# Side-chain chemistry of a minibinder against a head-tail adaptor protein

This site on the head-tail adaptor protein presents a mixed chemical problem. Its strands and loops place aliphatic and aromatic side chains beside arginines and glutamates, so a binder must displace water from both nonpolar and charged surfaces. All structures and binding outcomes here are computed predictions, not measurements.

Target sequence: MNKSSITTMNQLNNPARFNKLVHYEELKEYQNDDGHWIEGWKKSDLGTTYAQIRNIRGNEFIMAGAAQAKISARINTRYRKDVEEKYYELGEKLRLNYKGRIFEIEYLNNLEEKNIEHEFIVNEVR

Starting binder sequence: SSKEEKKLIRIFIKIFSKVLNLIDEKGDDATLEEVKEFIREEVKKHGGDNDELVKILESYFEEYMEDLQ

Structure prediction before any mutation:
């Protein structure tokens, strides 16, 4: 069937699919005027990126030993080396924000190791 | 242990992502039999004989692919 295969390739390669502006946040510790360390989520120097956001249905998976995975969406962006390095440095202390919706990063995938596209597997918190 | 549970979750999420990308790349050429075979191979590579993980993934993607119809 040519129709669906052609449609899939066009969707995967269509740059217009990156049409949602997200920003990165970092959990940072900093000293207040009294010298005490406090923490909070702050906008990251990574800034913003345009993303594709695709929801995942049936997003809680319970495994042996009560291990539980929660996955609510796929967020795809163009590859950025600085983002990848920051994620490997910070882990849970890096997250995505779309219009106030908070997404914790469960897994970052460099698609086919080609340095072209990142896919974040995320869980929306609330 | 909690460490073993986190490792299992990480393996699951990694394989889950790979299956989604396989289906995206194959489009209409993707078949359930092919997806199930891929799941079994990936679970074996990363966790050996984990039949529960295979069943969870196969069950999810069977429904996922039916919904793509």

The 69-residue binder meets the target through helices 1 and 3. Each trial introduces two mutations into the working design, the best binder so far, and they are carried forward only where stated.

## The helix 1 face and neighbouring helix 3

In trial 1, the p.Ile13His and p.Leu20Tyr variant ranks far below the working design for predicted binding. Binder Ile13 lies against target Ala69, Ile71, Glu106, Tyr107 and Ile121, and binder Leu20 against target Arg74. The variant cannot be placed reliably. A polar imidazole may suit the largely nonpolar surroundings of position 13 poorly.

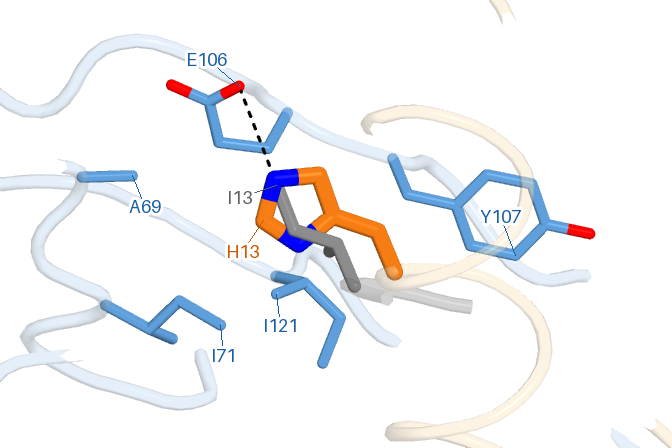
Binder p.Ile13His near target Ile71, Tyr107 and Ile121, with the old side chain gray, the new one orange and target residues blue. The close-ups each come from a single predicted structure, whose polar contacts are dashed; the text follows the consensus of the predictions, so the two can differ.

In trial 2, the p.Phe16His and p.Asp24Leu variant is predicted to bind far worse. Binder Phe16 covers target Ile56, Phe61 and Ile71, while binder Asp24 forms salt bridges with target Arg54 and Arg74. No dependable pose emerges, plausibly because the mutations bring polarity to a hydrophobic patch and remove charge beside the arginines.

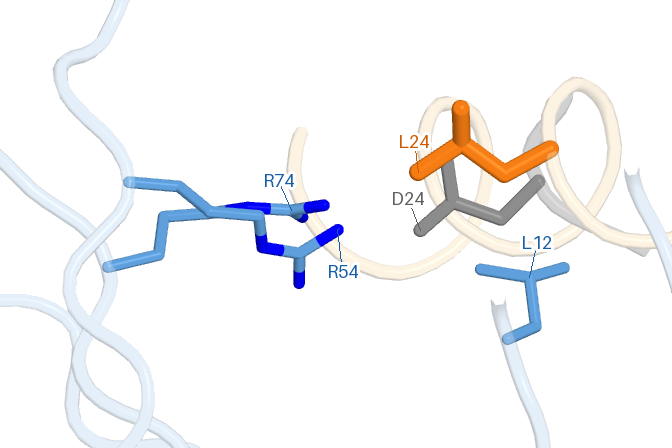
Binder p.Asp24Leu with target Leu12, Arg54 and Arg74.

In trial 3, p.Ile9Asn and p.Tyr60Gln are expected to render the binder far less potent. Binder residue 9 leaves target Ala67, Gln68 and Ala69 for Met63. Binder Gln60 still touches target Phe61 but lacks the tyrosine's hydrogen bond to the target Arg57 backbone. Binder Glu52 also releases target Met63 and Ala64, suggesting that helix 3 loosens.

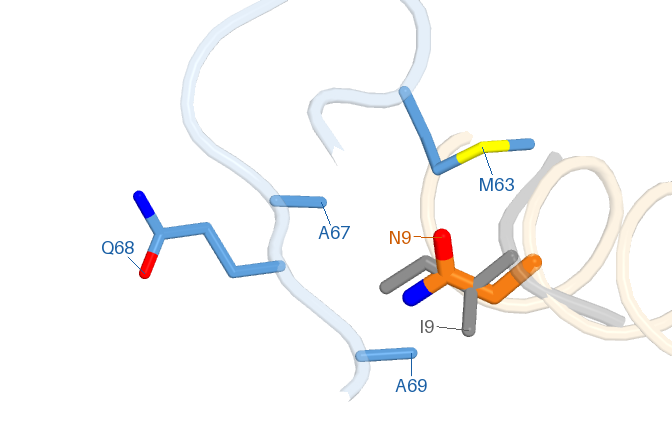
Binder p.Ile9Asn with target Met63, Ala67, Gln68 and Ala69.

In trial 4, the p.Ile13Leu and p.Leu20Tyr variant ranks higher for predicted binding and becomes the working design. Binder Leu13 keeps target Ile71, Glu106 and Tyr107 but gives up Ala69 and Ile121. The larger binder Tyr20 reaches target Ile56 as well as Arg74, and binder Leu53 now meets target Met63. Since trial 1 also contains Tyr20, leucine is favored over histidine at position 13, although neither mutation alone can be credited with this gain.

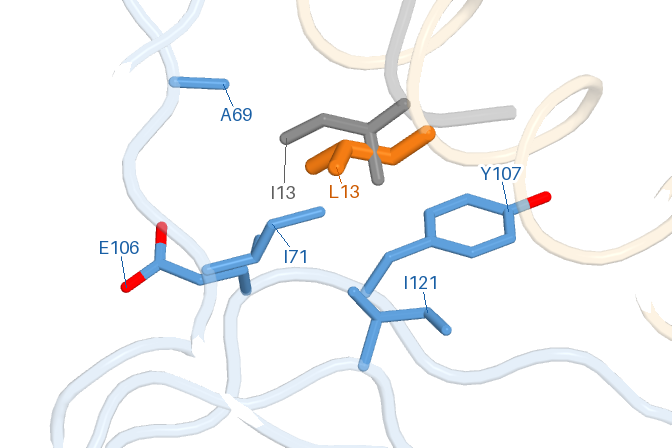
Binder p.Ile13Leu with target Ile71, Glu106 and Tyr107.

In trial 5, the p.Leu13Asn and p.Tyr20Phe variant is modelled to bind far worse. The pose shifts: binder Asn13 meets target Tyr79 and hydrogen-bonds to the Asn115 backbone, while binder Phe20 rests on target Arg80. An amide probably replaces leucine poorly beside target Ile71, though the lost tyrosine hydroxyl may also matter.

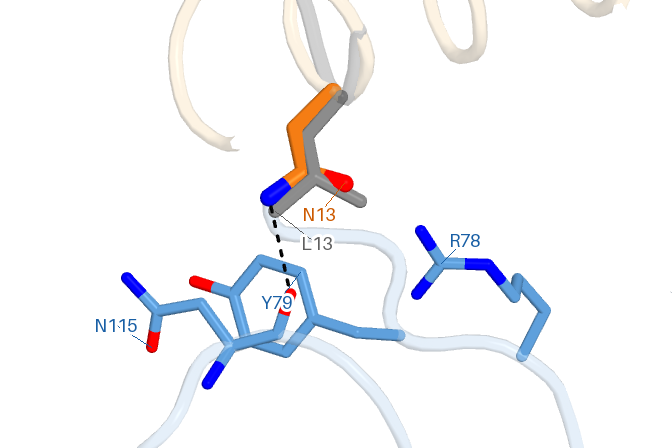
Binder p.Leu13Asn with target Arg78, Tyr79 and Asn115, the old binder superposed on the new pose.

In trial 6, p.Leu8Tyr and p.Leu53Phe sharply reduce predicted potency. Both binder leucines rest on target Met63, and the variant has no trustworthy pose. Two aromatic rings may overcrowd this methionine.

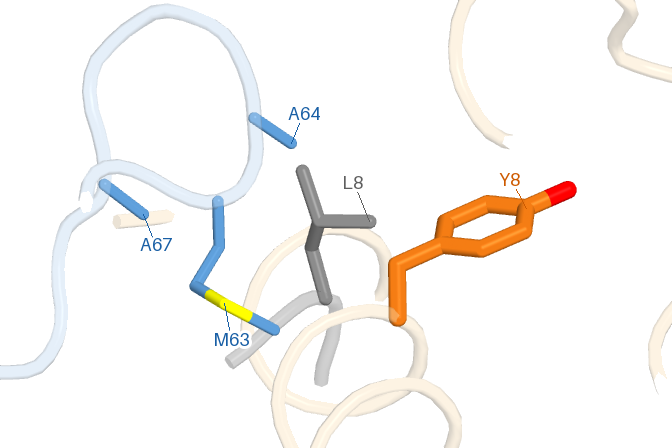
Binder p.Leu8Tyr with target Met63, Ala64 and Ala67.

## Polar contacts and the rim

In trial 7, the p.Glu5Phe and p.Asp24Ala variant ranks far below the working design in computed binding. Binder Glu5 touches target Ala67, but the variant's placement is uncertain. Alanine cannot reproduce the salt bridges from binder Asp24 to target Arg54 and Arg74, a likely cost.

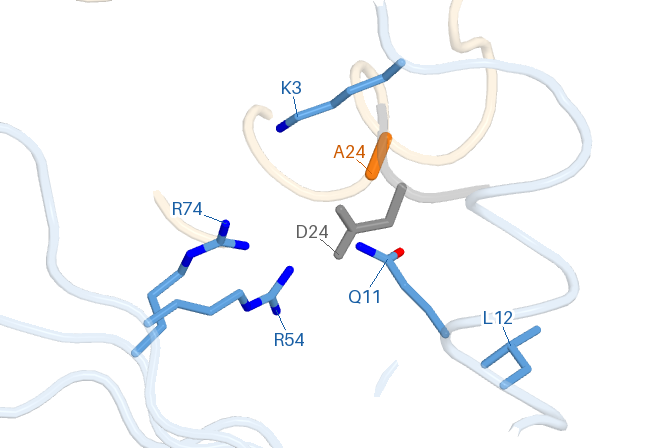
Binder p.Asp24Ala with target Leu12, Arg54 and Arg74.

In trial 8, the p.Ser17Ile and p.Glu58Ile variant is predicted to bind far worse. Binder Ser17 hydrogen-bonds to target Asn109 and Glu119, whereas isoleucine only leans on target Arg74 and Ile121. Binder Asp24 also loses its bridge to target Arg54. Binder residue 58 makes no persistent contact in either form, which points to position 17 without isolating it.

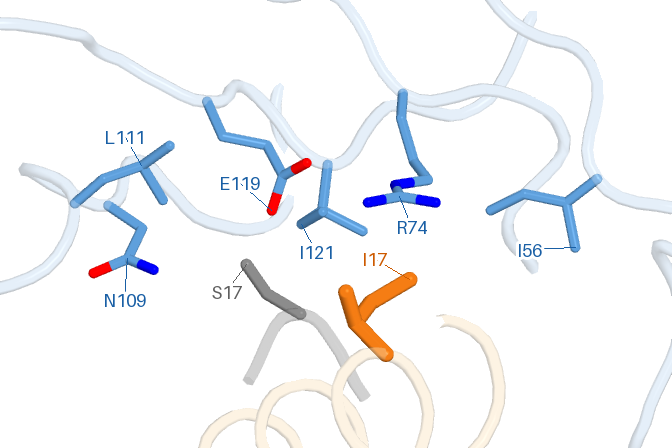
Binder p.Ser17Ile with target Arg74, Asn109, Glu119 and Ile121.

In trial 9, p.Glu5Lys and p.Glu63Phe leave predicted potency about unchanged. Binder Lys5 retains target Ala67 and adds a hydrogen bond to the Gly65 backbone. Binder Phe63 stays against target Arg57 but forfeits the glutamate's salt bridge. The effects may cancel, or both may be small.

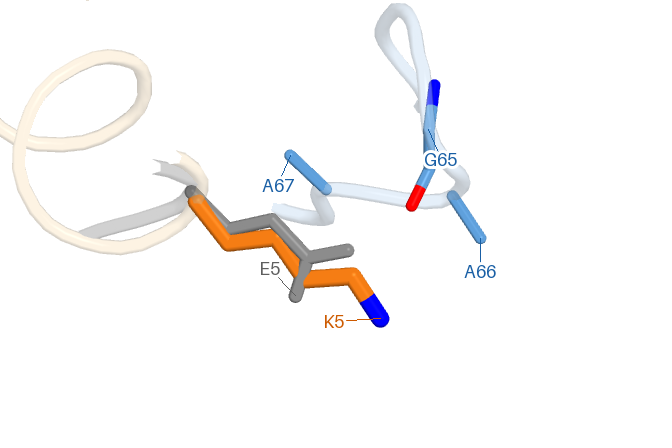
Binder p.Glu5Lys with target Gly65, Ala66 and Ala67.

## The target's strands and their flanks

In trial 10, the p.Ile9Met and p.Leu13Trp variant ranks far lower for predicted binding than the working design. Binder Trp13 adds target Phe61, Ala69 and Ile121 to the leucine's partners, while binder residue 9 moves from target Ala67 and Gln68 to Met63. Binder Glu5 and Phe12 lose target Ala67 and Ala69, respectively. The bulky indole may gain its contacts at its neighbours' expense.

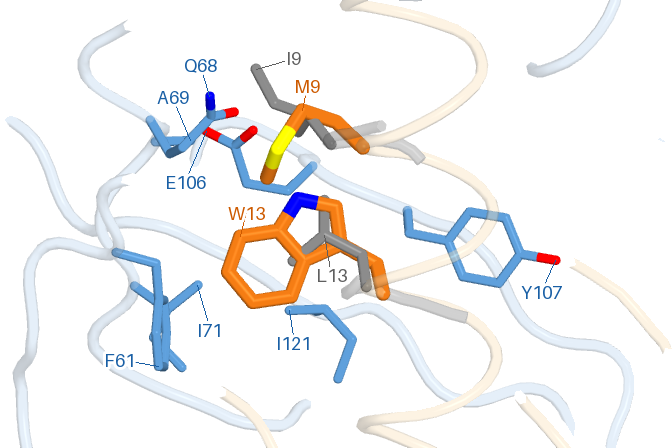
Binder p.Leu13Trp and p.Ile9Met with target Phe61, Ala69, Ile71 and Tyr107.

In trial 11, the p.Asp24Asn and p.Leu53Lys variant is expected to bind far worse. Its pose is unresolved. Asparagine removes the charge facing target Arg54 and Arg74, while lysine introduces one beside nonpolar target Met63, and either could be responsible.

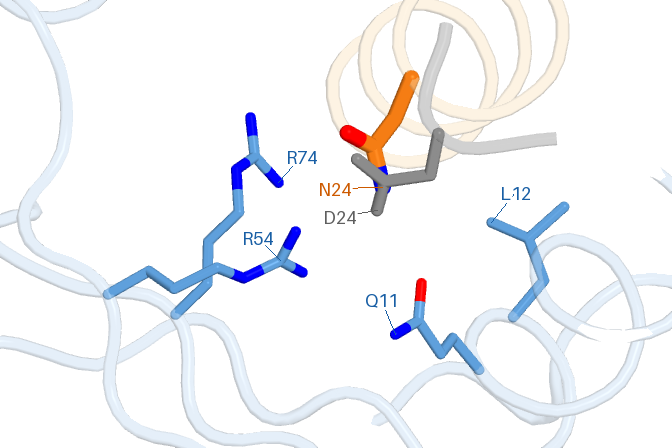
Binder p.Asp24Asn with target Gln11, Leu12, Arg54 and Arg74.

In trial 12, p.Phe12Tyr and p.Glu52Tyr are predicted to render the binder less potent. Binder Tyr12 keeps target Phe61 and hydrogen-bonds to Asn59, but loses Met63 and Ala69. Binder Tyr52 touches target Phe61 and bonds to the backbone of Ile62 instead of Ala64. The new contacts apparently do not repay the lost packing.

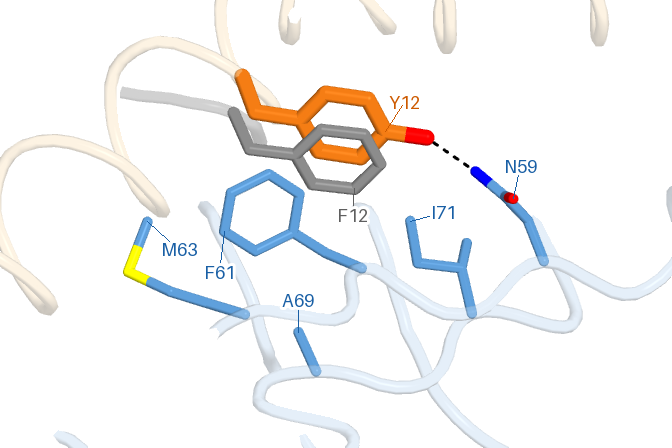
Binder p.Phe12Tyr with target Asn59, Phe61, Met63 and Ala69.

In trial 13, the p.Ser17Glu and p.Glu52Ile variant falls far below the working design in computed binding. It adopts no reliable pose. A carboxylate at binder position 17 could repel target Glu119, and an isoleucine side chain cannot hydrogen-bond to the target Ala64 backbone.

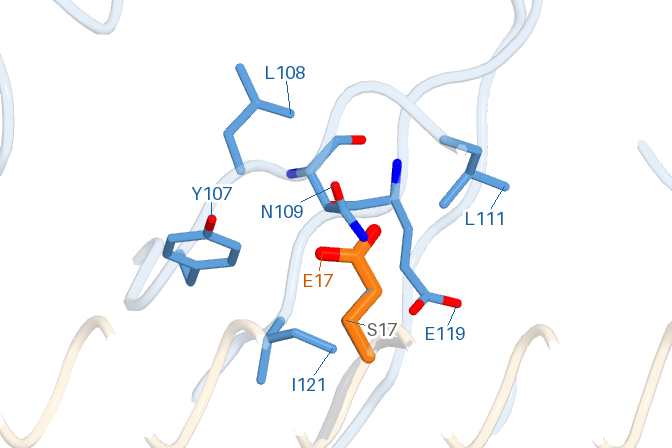
Binder p.Ser17Glu, superposed on the earlier design's pose, with target Asn109, Glu119 and Ile121.

In trial 14, the p.Phe12Val and p.Ser17Arg variant is modelled to bind far worse. Its placement is again uncertain. Valine is probably too short to span target Phe61, Met63 and Ala69 as phenylalanine does. Arginine complements target Glu119 in charge but may not fit the serine's space.

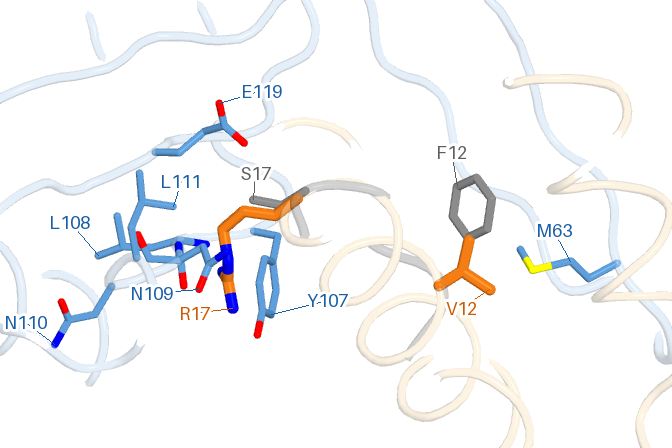
Binder p.Ser17Arg and p.Phe12Val, superposed on the earlier design's pose, with target Met63, Asn109 and Glu119.

In trial 15, p.Ile9Thr and p.Lys14Phe leave expected potency about the same. Binder Thr9 only grazes target Ala67 and Ala69, whereas isoleucine rests on Ala67 and Gln68. Binder Phe14 keeps target Tyr107 and adds Asn109. Position 9 thus accepts a smaller, polar residue, at least in this pairing.

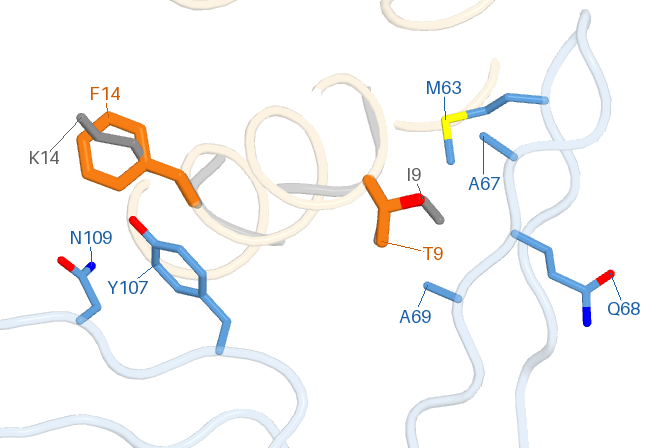
Binder p.Ile9Thr and p.Lys14Phe with target Ala67, Ala69, Tyr107 and Asn109.

In trial 16, the p.Leu8Val and p.Ser17Leu variant ranks far below the working design for predicted binding. Binder Val8 retains target Met63. Binder Leu17 touches target Tyr107, Asn109, Glu119 and Ile121 but lacks the serine's hydrogen bonds. Covering polar groups without supplying a partner is probably costly.

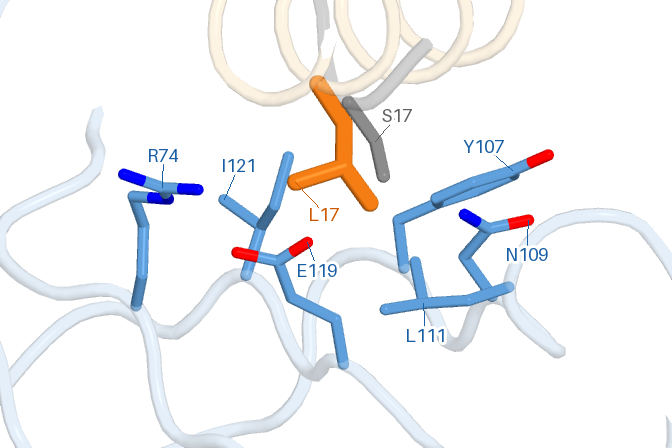
Binder p.Ser17Leu with target Tyr107, Asn109, Glu119 and Ile121.

## The end of helix 1 and the target's loops

In trial 17, the p.Lys14Met and p.Glu25Lys variant is predicted to bind better and becomes the working design. Binder Met14 maintains contact with target Tyr107. Binder Lys25 replaces a like-charge approach to target Glu112 with a salt bridge, and its backbone hydrogen-bonds to target Asn10. Charge reversal plausibly explains the gain despite nearby target Lys114, although the methionine may contribute.

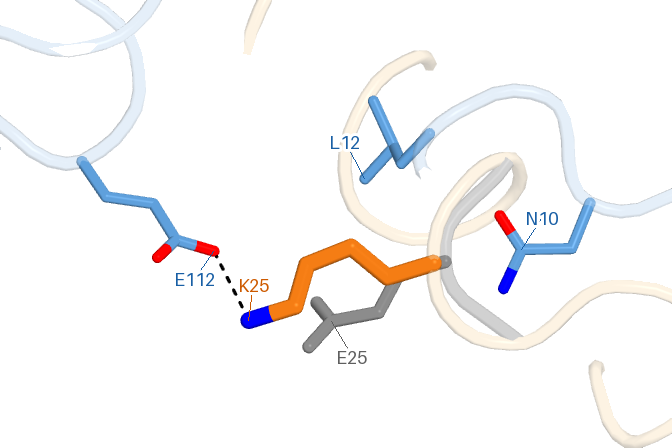
Binder p.Glu25Lys with target Asn10, Leu12 and Glu112.

In trial 18, p.Asp24Asn and p.Tyr64Asn are expected to render the binder far less potent. Binder Asn24 merely brushes target Arg54 and Arg74, without the aspartate's salt bridges or its contact with target Leu12. Binder residue 64 scarcely reaches target Arg57 in either form, so the missing charge is the likelier cause.

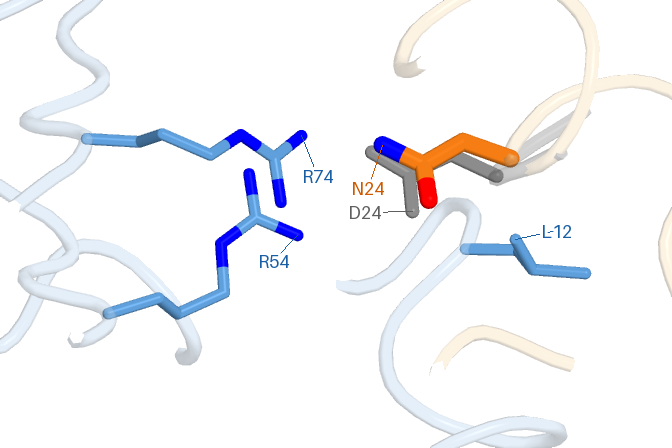
Binder p.Asp24Asn with target Leu12, Arg54 and Arg74.

## The whole interface

The best design comes from trial 17 and carries p.Ile13Leu, p.Lys14Met, p.Leu20Tyr and p.Glu25Lys. Its predicted binding is far better than that of the starting binder, and its interface is modelled with confidence.

Final binder sequence: SSKEEKKLIRIFLMIFSKVYNLIDKKGDDATLEEVKEFIREEVKKHGGDNDELVKILESYFEEYMEDLQ

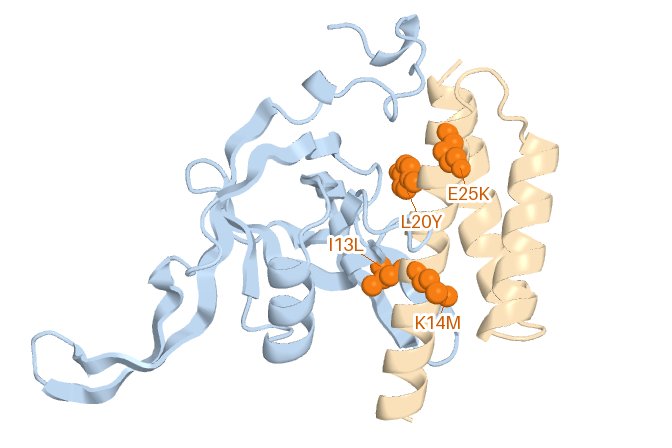
The final complex, with the target pale blue, the binder pale orange and side chains that differ from the start as orange spheres.

Because mutations come in pairs, most positional preferences are inferences. The predictions favor a closely fitted hydrophobic face: binder Leu8, Phe12 and Phe16 over the patch formed by target Ile56, Phe61, Met63 and Ile71, with a medium-sized aliphatic residue at binder position 13. Beside it, they favor a small hydrogen-bonding serine at binder position 17 for target Asn109 and Glu119, and an aspartate at position 24 for target Arg54 and Arg74. Binder Tyr20 against target Arg74 and binder Lys25 facing target Glu112 each accompany a gain. On helix 3, binder Glu52 holds the target Ala64 backbone and binder Tyr60 covers target Phe61.

Binder positions 5, 9, 14 and 63 accept some substitutions. The predictions disfavor polar or very bulky residues at binder position 13, larger residues at 17, loss of charge at 24, and paired aromatic rings at 8 and 53.